# Redesigning a minibinder against YhbY

The target was the bacterial ribosome assembly RNA-binding protein YhbY.

Target sequence: MAPLAGFQRKYLRGIAHHMRPVVTIGKEGLSPSVLGAVETALDAHELIKVKFADFKEKEQKHEIASRIETGAHCEVVGMIGHVVLFFRQQPDPERRKVQLPGRMD

Starting binder sequence: SEREIKRLLKKVKRMMKNGDSPAAVNRVLQQIYRLGDKIEASDAMWSEVFAVWPEFVAYYKRKKANQ

All structures and binding effects described here were predicted by computation, not measured in experiments.

(1) The first variant carried Y33R and F50H. In the starting binder, Tyr33 on helix 2 rested against target Phe7, Pro101 and Gly102, while Phe50 on helix 3 touched target Phe7, Lys10, Tyr11 and Pro101. The result was a large predicted loss, and the starting design remained the running best. The variant could not be placed reliably on the target. Polar replacements for two aromatic residues probably suited this largely hydrophobic surface poorly.

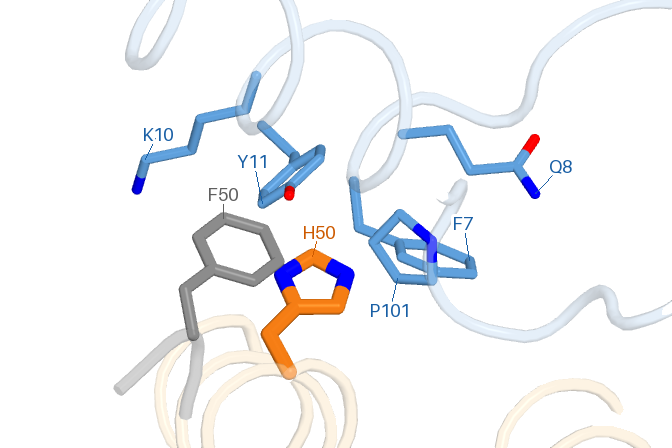
Binder substitution F50H near target Phe7, Lys10, Tyr11 and Pro101, with the old side chain gray, the new one orange and target residues blue. These views use one predicted model apiece and draw its polar contacts as dashes; the discussion ignores those that don't recur across predictions.

(2) F50L and Y60I replaced two rings on helix 3: Phe50, beside target Phe7 and Tyr11, and Tyr60, which lay against target Met104. A predicted loss followed, and neither was kept. Leu50 reached the same target residues as phenylalanine, but Ile60 had no lasting contact. Binder Asn26 and Gln30 picked up target Met104 and Gly102, respectively, which apparently did not make up for the smaller side chains.

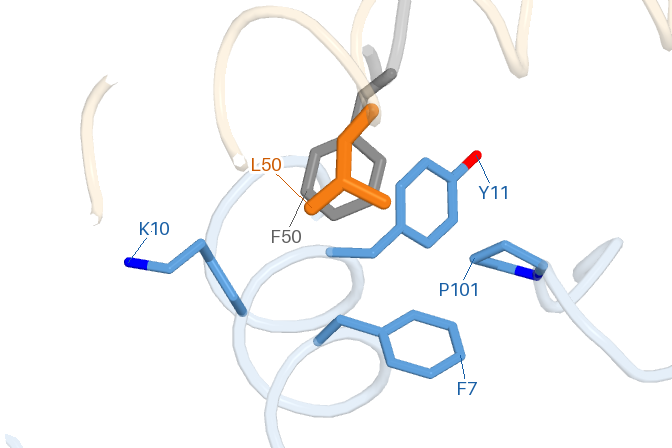
Binder substitution F50L with target Phe7, Lys10, Tyr11 and Pro101.

(3) D37F was paired with W53I. Binder Asp37, on helix 2, touched target Phe7 and hydrogen-bonded to its backbone. Trp53, on helix 3, spanned target Tyr11, Gln99, Leu100, Pro101 and Met104 and hydrogen-bonded to the Gln99 backbone. The pair was discarded after a large predicted loss. No dependable complex emerged, plausibly because isoleucine has neither the broad face nor the hydrogen-bond donor of an indole, although D37F may have contributed.

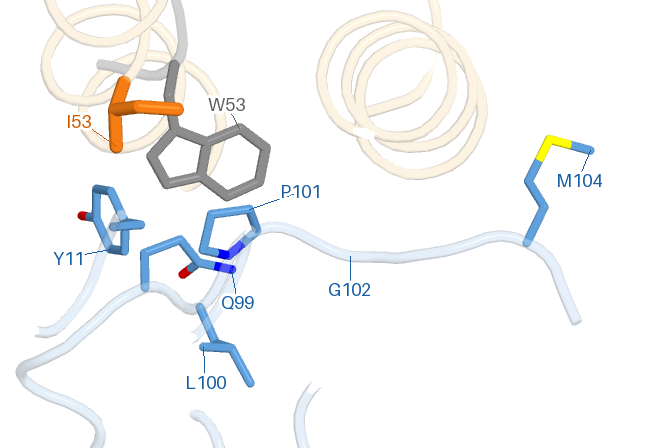
Binder substitution W53I among target Tyr11, Gln99, Leu100, Pro101 and Met104.

(4) D37P and D43Q changed two binder aspartates: Asp37, at the backbone of target Phe7, and Asp43 on helix 3, which formed a salt bridge with target Lys10. The predicted loss was large, leaving the running best unchanged. The binding arrangement became uncertain. Proline may have distorted helix 2, and neutral glutamine cannot form a salt bridge, but the two effects were not separated.

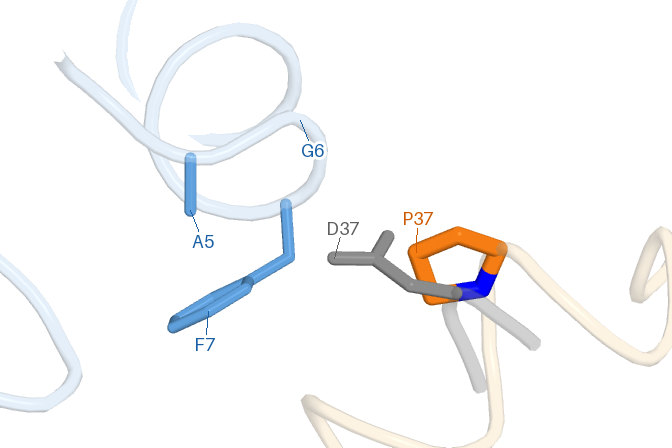
Binder substitution D37P beside target Ala5, Gly6 and Phe7.

(5) Y33F removed the hydroxyl from the binder ring touching target Phe7, Pro101 and Gly102, and D37E lengthened the acid bonded to the Phe7 backbone. Together they brought a predicted gain, and this variant became the running best. Phe33 kept the tyrosine's partners, while Glu37 touched target Phe7 without the hydrogen bond. A less polar ring may suit that patch, but the contacts alone did not explain the gain.

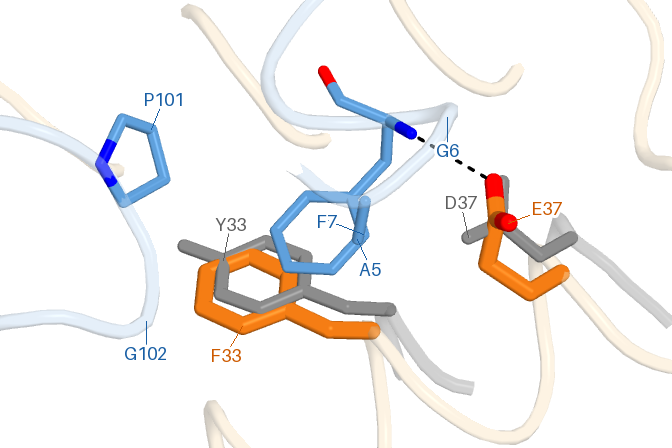
Binder substitutions Y33F and D37E with target Gly6, Phe7, Pro101 and Gly102.

(6) Next came Q30T and F50Y. Binder Gln30, on helix 2, only grazed target Gly102, whereas Phe50 sat against target Phe7, Lys10 and Tyr11. A large predicted loss ruled the variant out. Thr30 made no stable contact, Tyr50 traded packing against target Phe7 for a hydrogen bond to its backbone, and binder Phe56 reached target Met104. Accommodating the hydroxyl may have cost more in packing than the new bond returned.

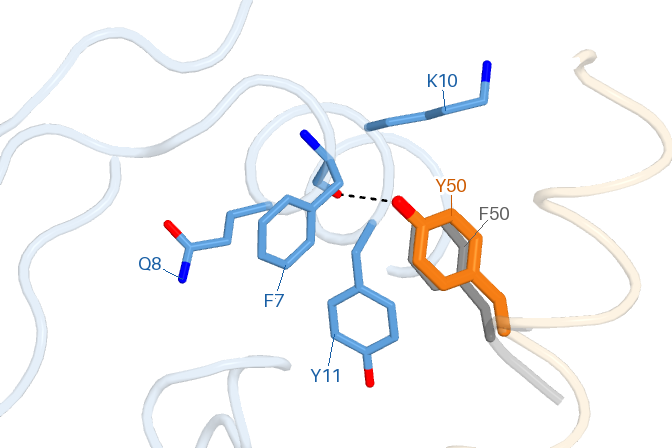
Binder substitution F50Y beside target Phe7, Gln8, Lys10 and Tyr11.

(7) E37R reversed the charge of the binder residue touching target Phe7, and K61L changed a helix 3 residue with no regular target partner. The variant showed a large predicted loss and was dropped. Arg37 still touched target Phe7 and Leu61 remained unengaged, so the contacts offered no explanation. One possibility is that a positive charge is unwelcome near the start of the target helix carrying Lys10.

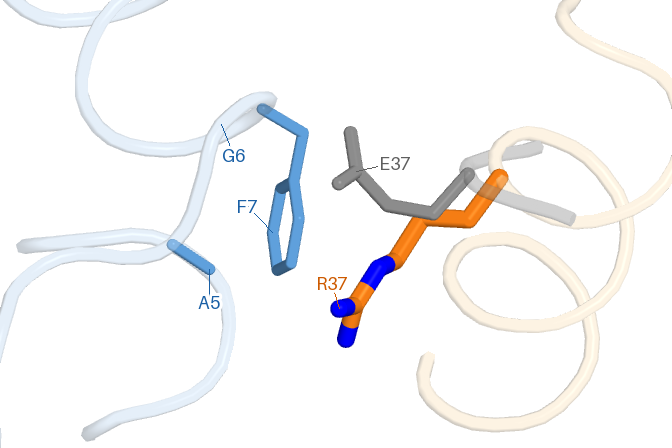
Binder substitution E37R next to target Ala5, Gly6 and Phe7.

(8) W53I was combined with K61S. Binder Trp53 bridged target Tyr11 and the loop from Gln99 to Met104, while binder Lys61 had no persistent contact. The outcome was a large predicted loss, and the running best stood. No trustworthy placement was found. Because W53I had now fared this way with different partners, removal of the indole was the likelier cause.

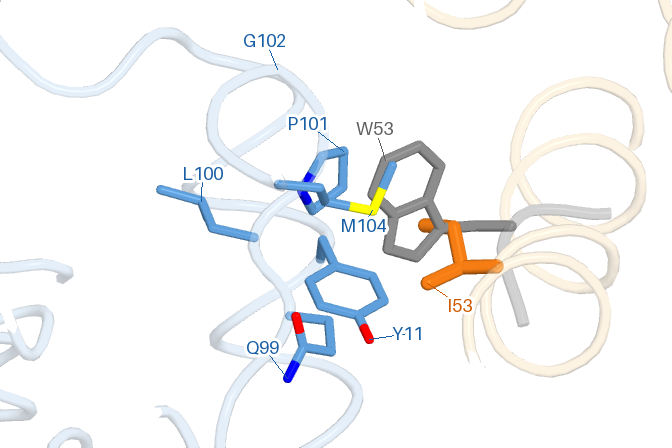
Binder substitution W53I facing target Tyr11, Gln99, Pro101 and Met104.

(9) W46T and F50W shrank one helix 3 aromatic residue and enlarged another. Both originals touched target Phe7 and Lys10, and Phe50 also met target Tyr11. This pair produced a large predicted loss and was set aside. The complex could not be modelled with confidence. Threonine may have left a gap, or tryptophan may have crowded a space that fitted phenylalanine.

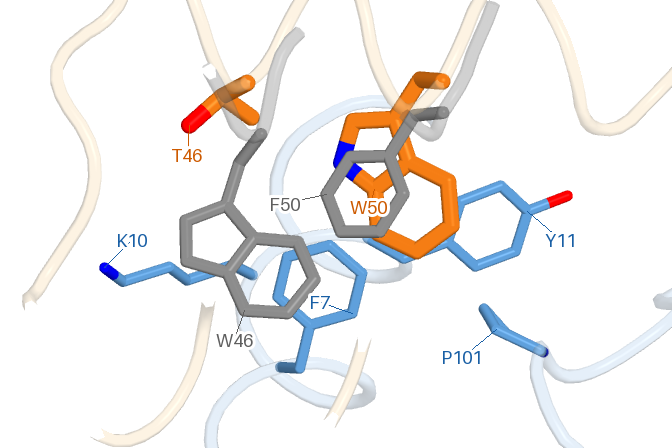
Binder substitutions W46T and F50W with target Phe7, Lys10, Tyr11 and Pro101.

(10) N26L and Q30N altered binder helix 2, where Asn26 had no consistent contact and Gln30 just brushed target Gly102. A predicted gain made this variant the running best. Both new residues touched Gly102, and Asn30 hydrogen-bonded to its backbone. Binder Trp53 shifted some packing from target Gln99 to Gly102, and binder Phe56 met target Met104. A closer fit along this loop probably helped, since glycine leaves its backbone accessible.

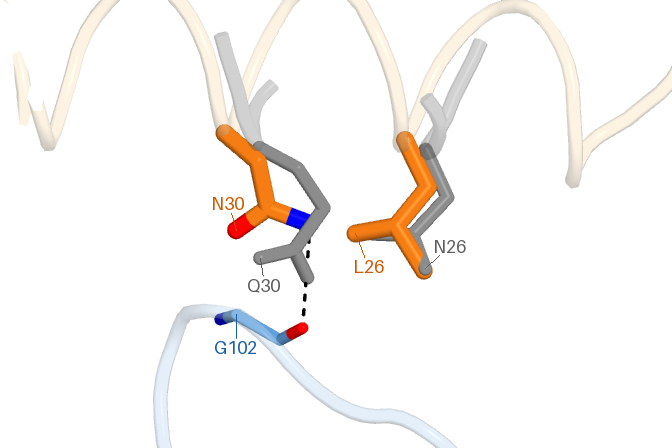
Binder substitutions N26L and Q30N around target Gly102.

(11) P54E and V57I lay on binder helix 3. Pro54 had no settled target contact, and Val57 touched target Gln99 and Met104. The variant earned a predicted gain and took over as the running best. Glu54 lay against target Tyr11 and hydrogen-bonded to it, Ile57 kept only Gln99, and binder Trp53 regained its packing there. Binder Leu26 and Asn30 let go of target Gly102. The added Tyr11 contact, or a more regular helix without proline, may have outweighed that cost.

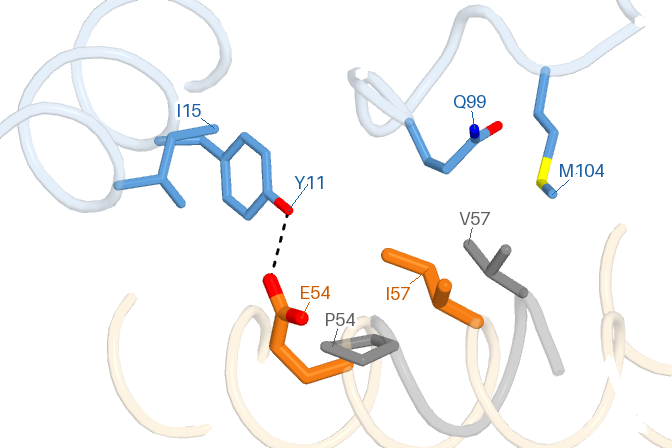
Binder substitutions P54E and V57I with target Tyr11, Ile15, Gln99 and Met104.

(12) F33I and F50D replaced two binder rings that shared target Phe7. Phe33 also covered target Pro101 and Gly102, and Phe50 met target Lys10 and Tyr11. With a large predicted loss, the variant went no further. Its position on the target was unresolved. Burying an aspartate among aromatic residues was probably costly even with Lys10 nearby, and isoleucine may have matched the flat ring poorly.

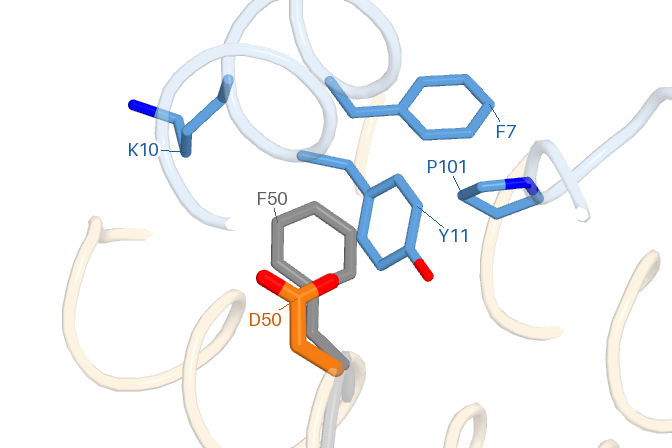
Binder substitution F50D, overlaid on the earlier design's pose, with target Phe7, Lys10, Tyr11 and Pro101.

(13) F33I and W53I changed two binder residues that converged on target Pro101, with Phe33 also reaching target Phe7 and Trp53 reaching target Tyr11. The predicted loss was large, and neither substitution was retained. No credible bound structure resulted. Isoleucine is hydrophobic too, so size and shape seemed to matter at one or both positions.

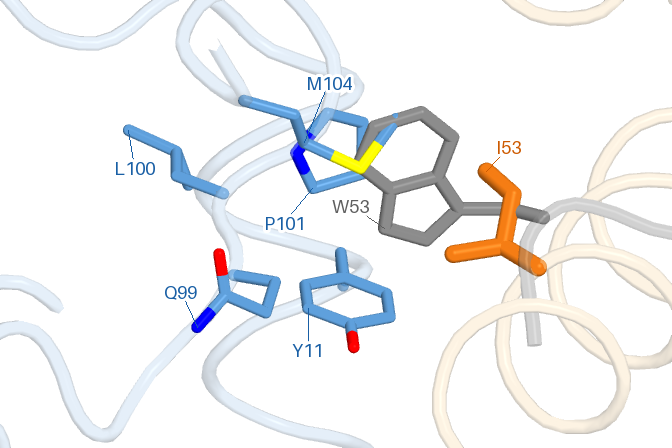
Binder substitution W53I near target Tyr11, Gln99, Leu100, Pro101 and Met104.

(14) E54P restored proline where binder Glu54 engaged target Tyr11, and Y60K replaced the ring resting on target Met104. The running best survived, as the pair gave a predicted loss. Pro54 lost hold of Tyr11, Lys60 only skimmed Met104, and binder Trp53 stopped packing against target Gln99. Binder Leu26 reached Met104 and binder Glu37 hydrogen-bonded to the backbone of target Gly6 and Phe7, apparently too little to offset the thinner contact along helix 3.

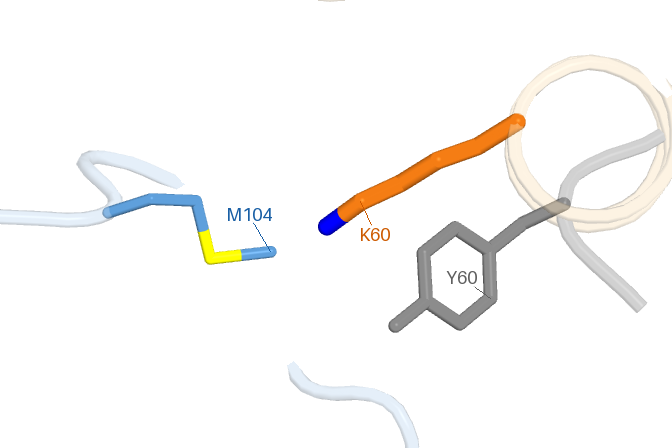
Binder substitution Y60K beside target Met104.

(15) I57V trimmed the binder residue touching target Gln99, while Y60R replaced the tyrosine on target Met104. Predicted binding was essentially unchanged, so the running best was kept. Val57 and Arg60 preserved those contacts, binder Phe50 gained target Pro101, and binder Phe56 lost Met104. Arginine's long chain and flat end may stand in for a ring. The tolerance of valine also hinted that P54E had mattered more than V57I in variant 11.

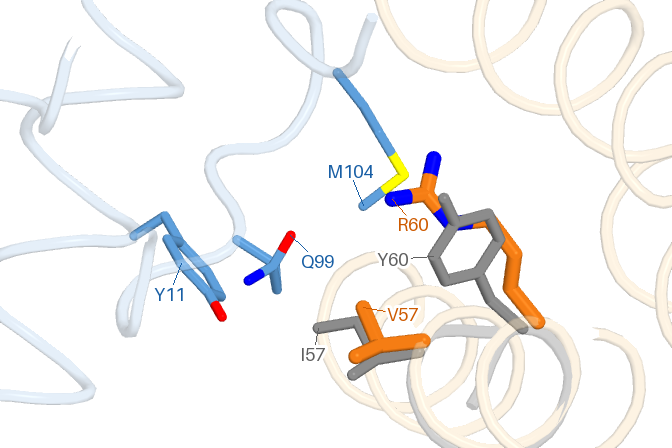
Binder substitutions I57V and Y60R with target Tyr11, Gln99 and Met104.

(16) E37Y and F56Y introduced tyrosines in place of binder Glu37, against target Phe7, and binder Phe56, on helix 3 against target Met104. They led to a predicted loss and were not carried forward. Tyr37 still touched Phe7, but Tyr56 had no sustained contact, and binder Leu26 reached Met104 instead. The hydroxyl may have disturbed a nonpolar contact, or removing the acid at position 37 may have been unfavorable.

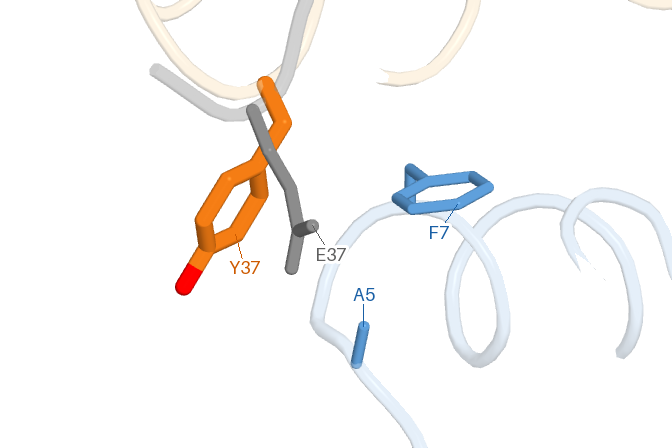
Binder substitution E37Y near target Ala5 and Phe7.

(17) E40K reversed a charge in a binder loop with no firm target contact, and E54F replaced the glutamate that touched and hydrogen-bonded to target Tyr11. There was no appreciable predicted gain or loss, and the running best stayed. Lys40 remained uninvolved, while Phe54 lay against target Tyr11 and Ile15. Extra hydrophobic contact may have balanced the missing hydrogen bond.

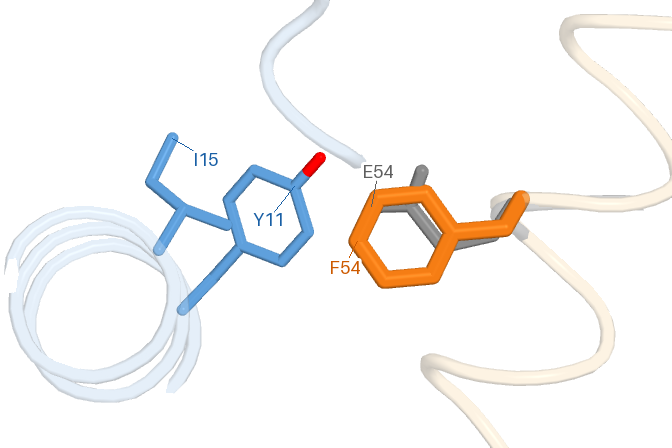
Binder substitution E54F with target Tyr11 and Ile15.

The best design overall was variant 11, which carried N26L, Q30N, Y33F, D37E, P54E and V57I. It showed a large predicted gain over the start, and its interface was modelled with confidence.

Final binder sequence: SEREIKRLLKKVKRMMKNGDSPAAVLRVLNQIFRLGEKIEASDAMWSEVFAVWEEFIAYYKRKKANQ

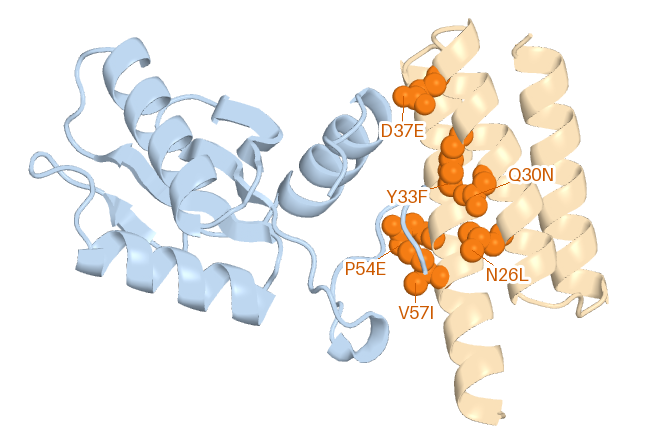
The whole final complex, with the target pale blue, the binder pale orange and side chains that differ from the start as orange spheres.

The predictions favored an aromatic core of binder Phe33, Trp46, Phe50 and Trp53, covering target Phe7, Lys10, Tyr11 and the loop around Pro101. Trp53 linked the target's helix and loop and hydrogen-bonded to the Gln99 backbone. Every variant that replaced Phe50 or Trp53 gave a predicted loss, although each also carried a second substitution.

Around that core, the predictions favored an acid at binder position 37 and a side chain at 54 that reached target Tyr11, whether glutamate or phenylalanine. Isoleucine or valine at 57 served against target Gln99, and phenylalanine at 56 with tyrosine at 60 covered target Met104, with arginine tolerated at 60. Binder Asp43 and Lys64 formed salt bridges with target Lys10 and Glu94, respectively, though neither was tested alone. Leu26 and Asn30 arrived with a predicted gain but held no lasting contacts in the final complex.

The changes to avoid, on these paired predictions, were shrinking the core rings, adding polarity or bulk at binder position 50, placing a positive charge at 37, and putting proline into the contacting helices.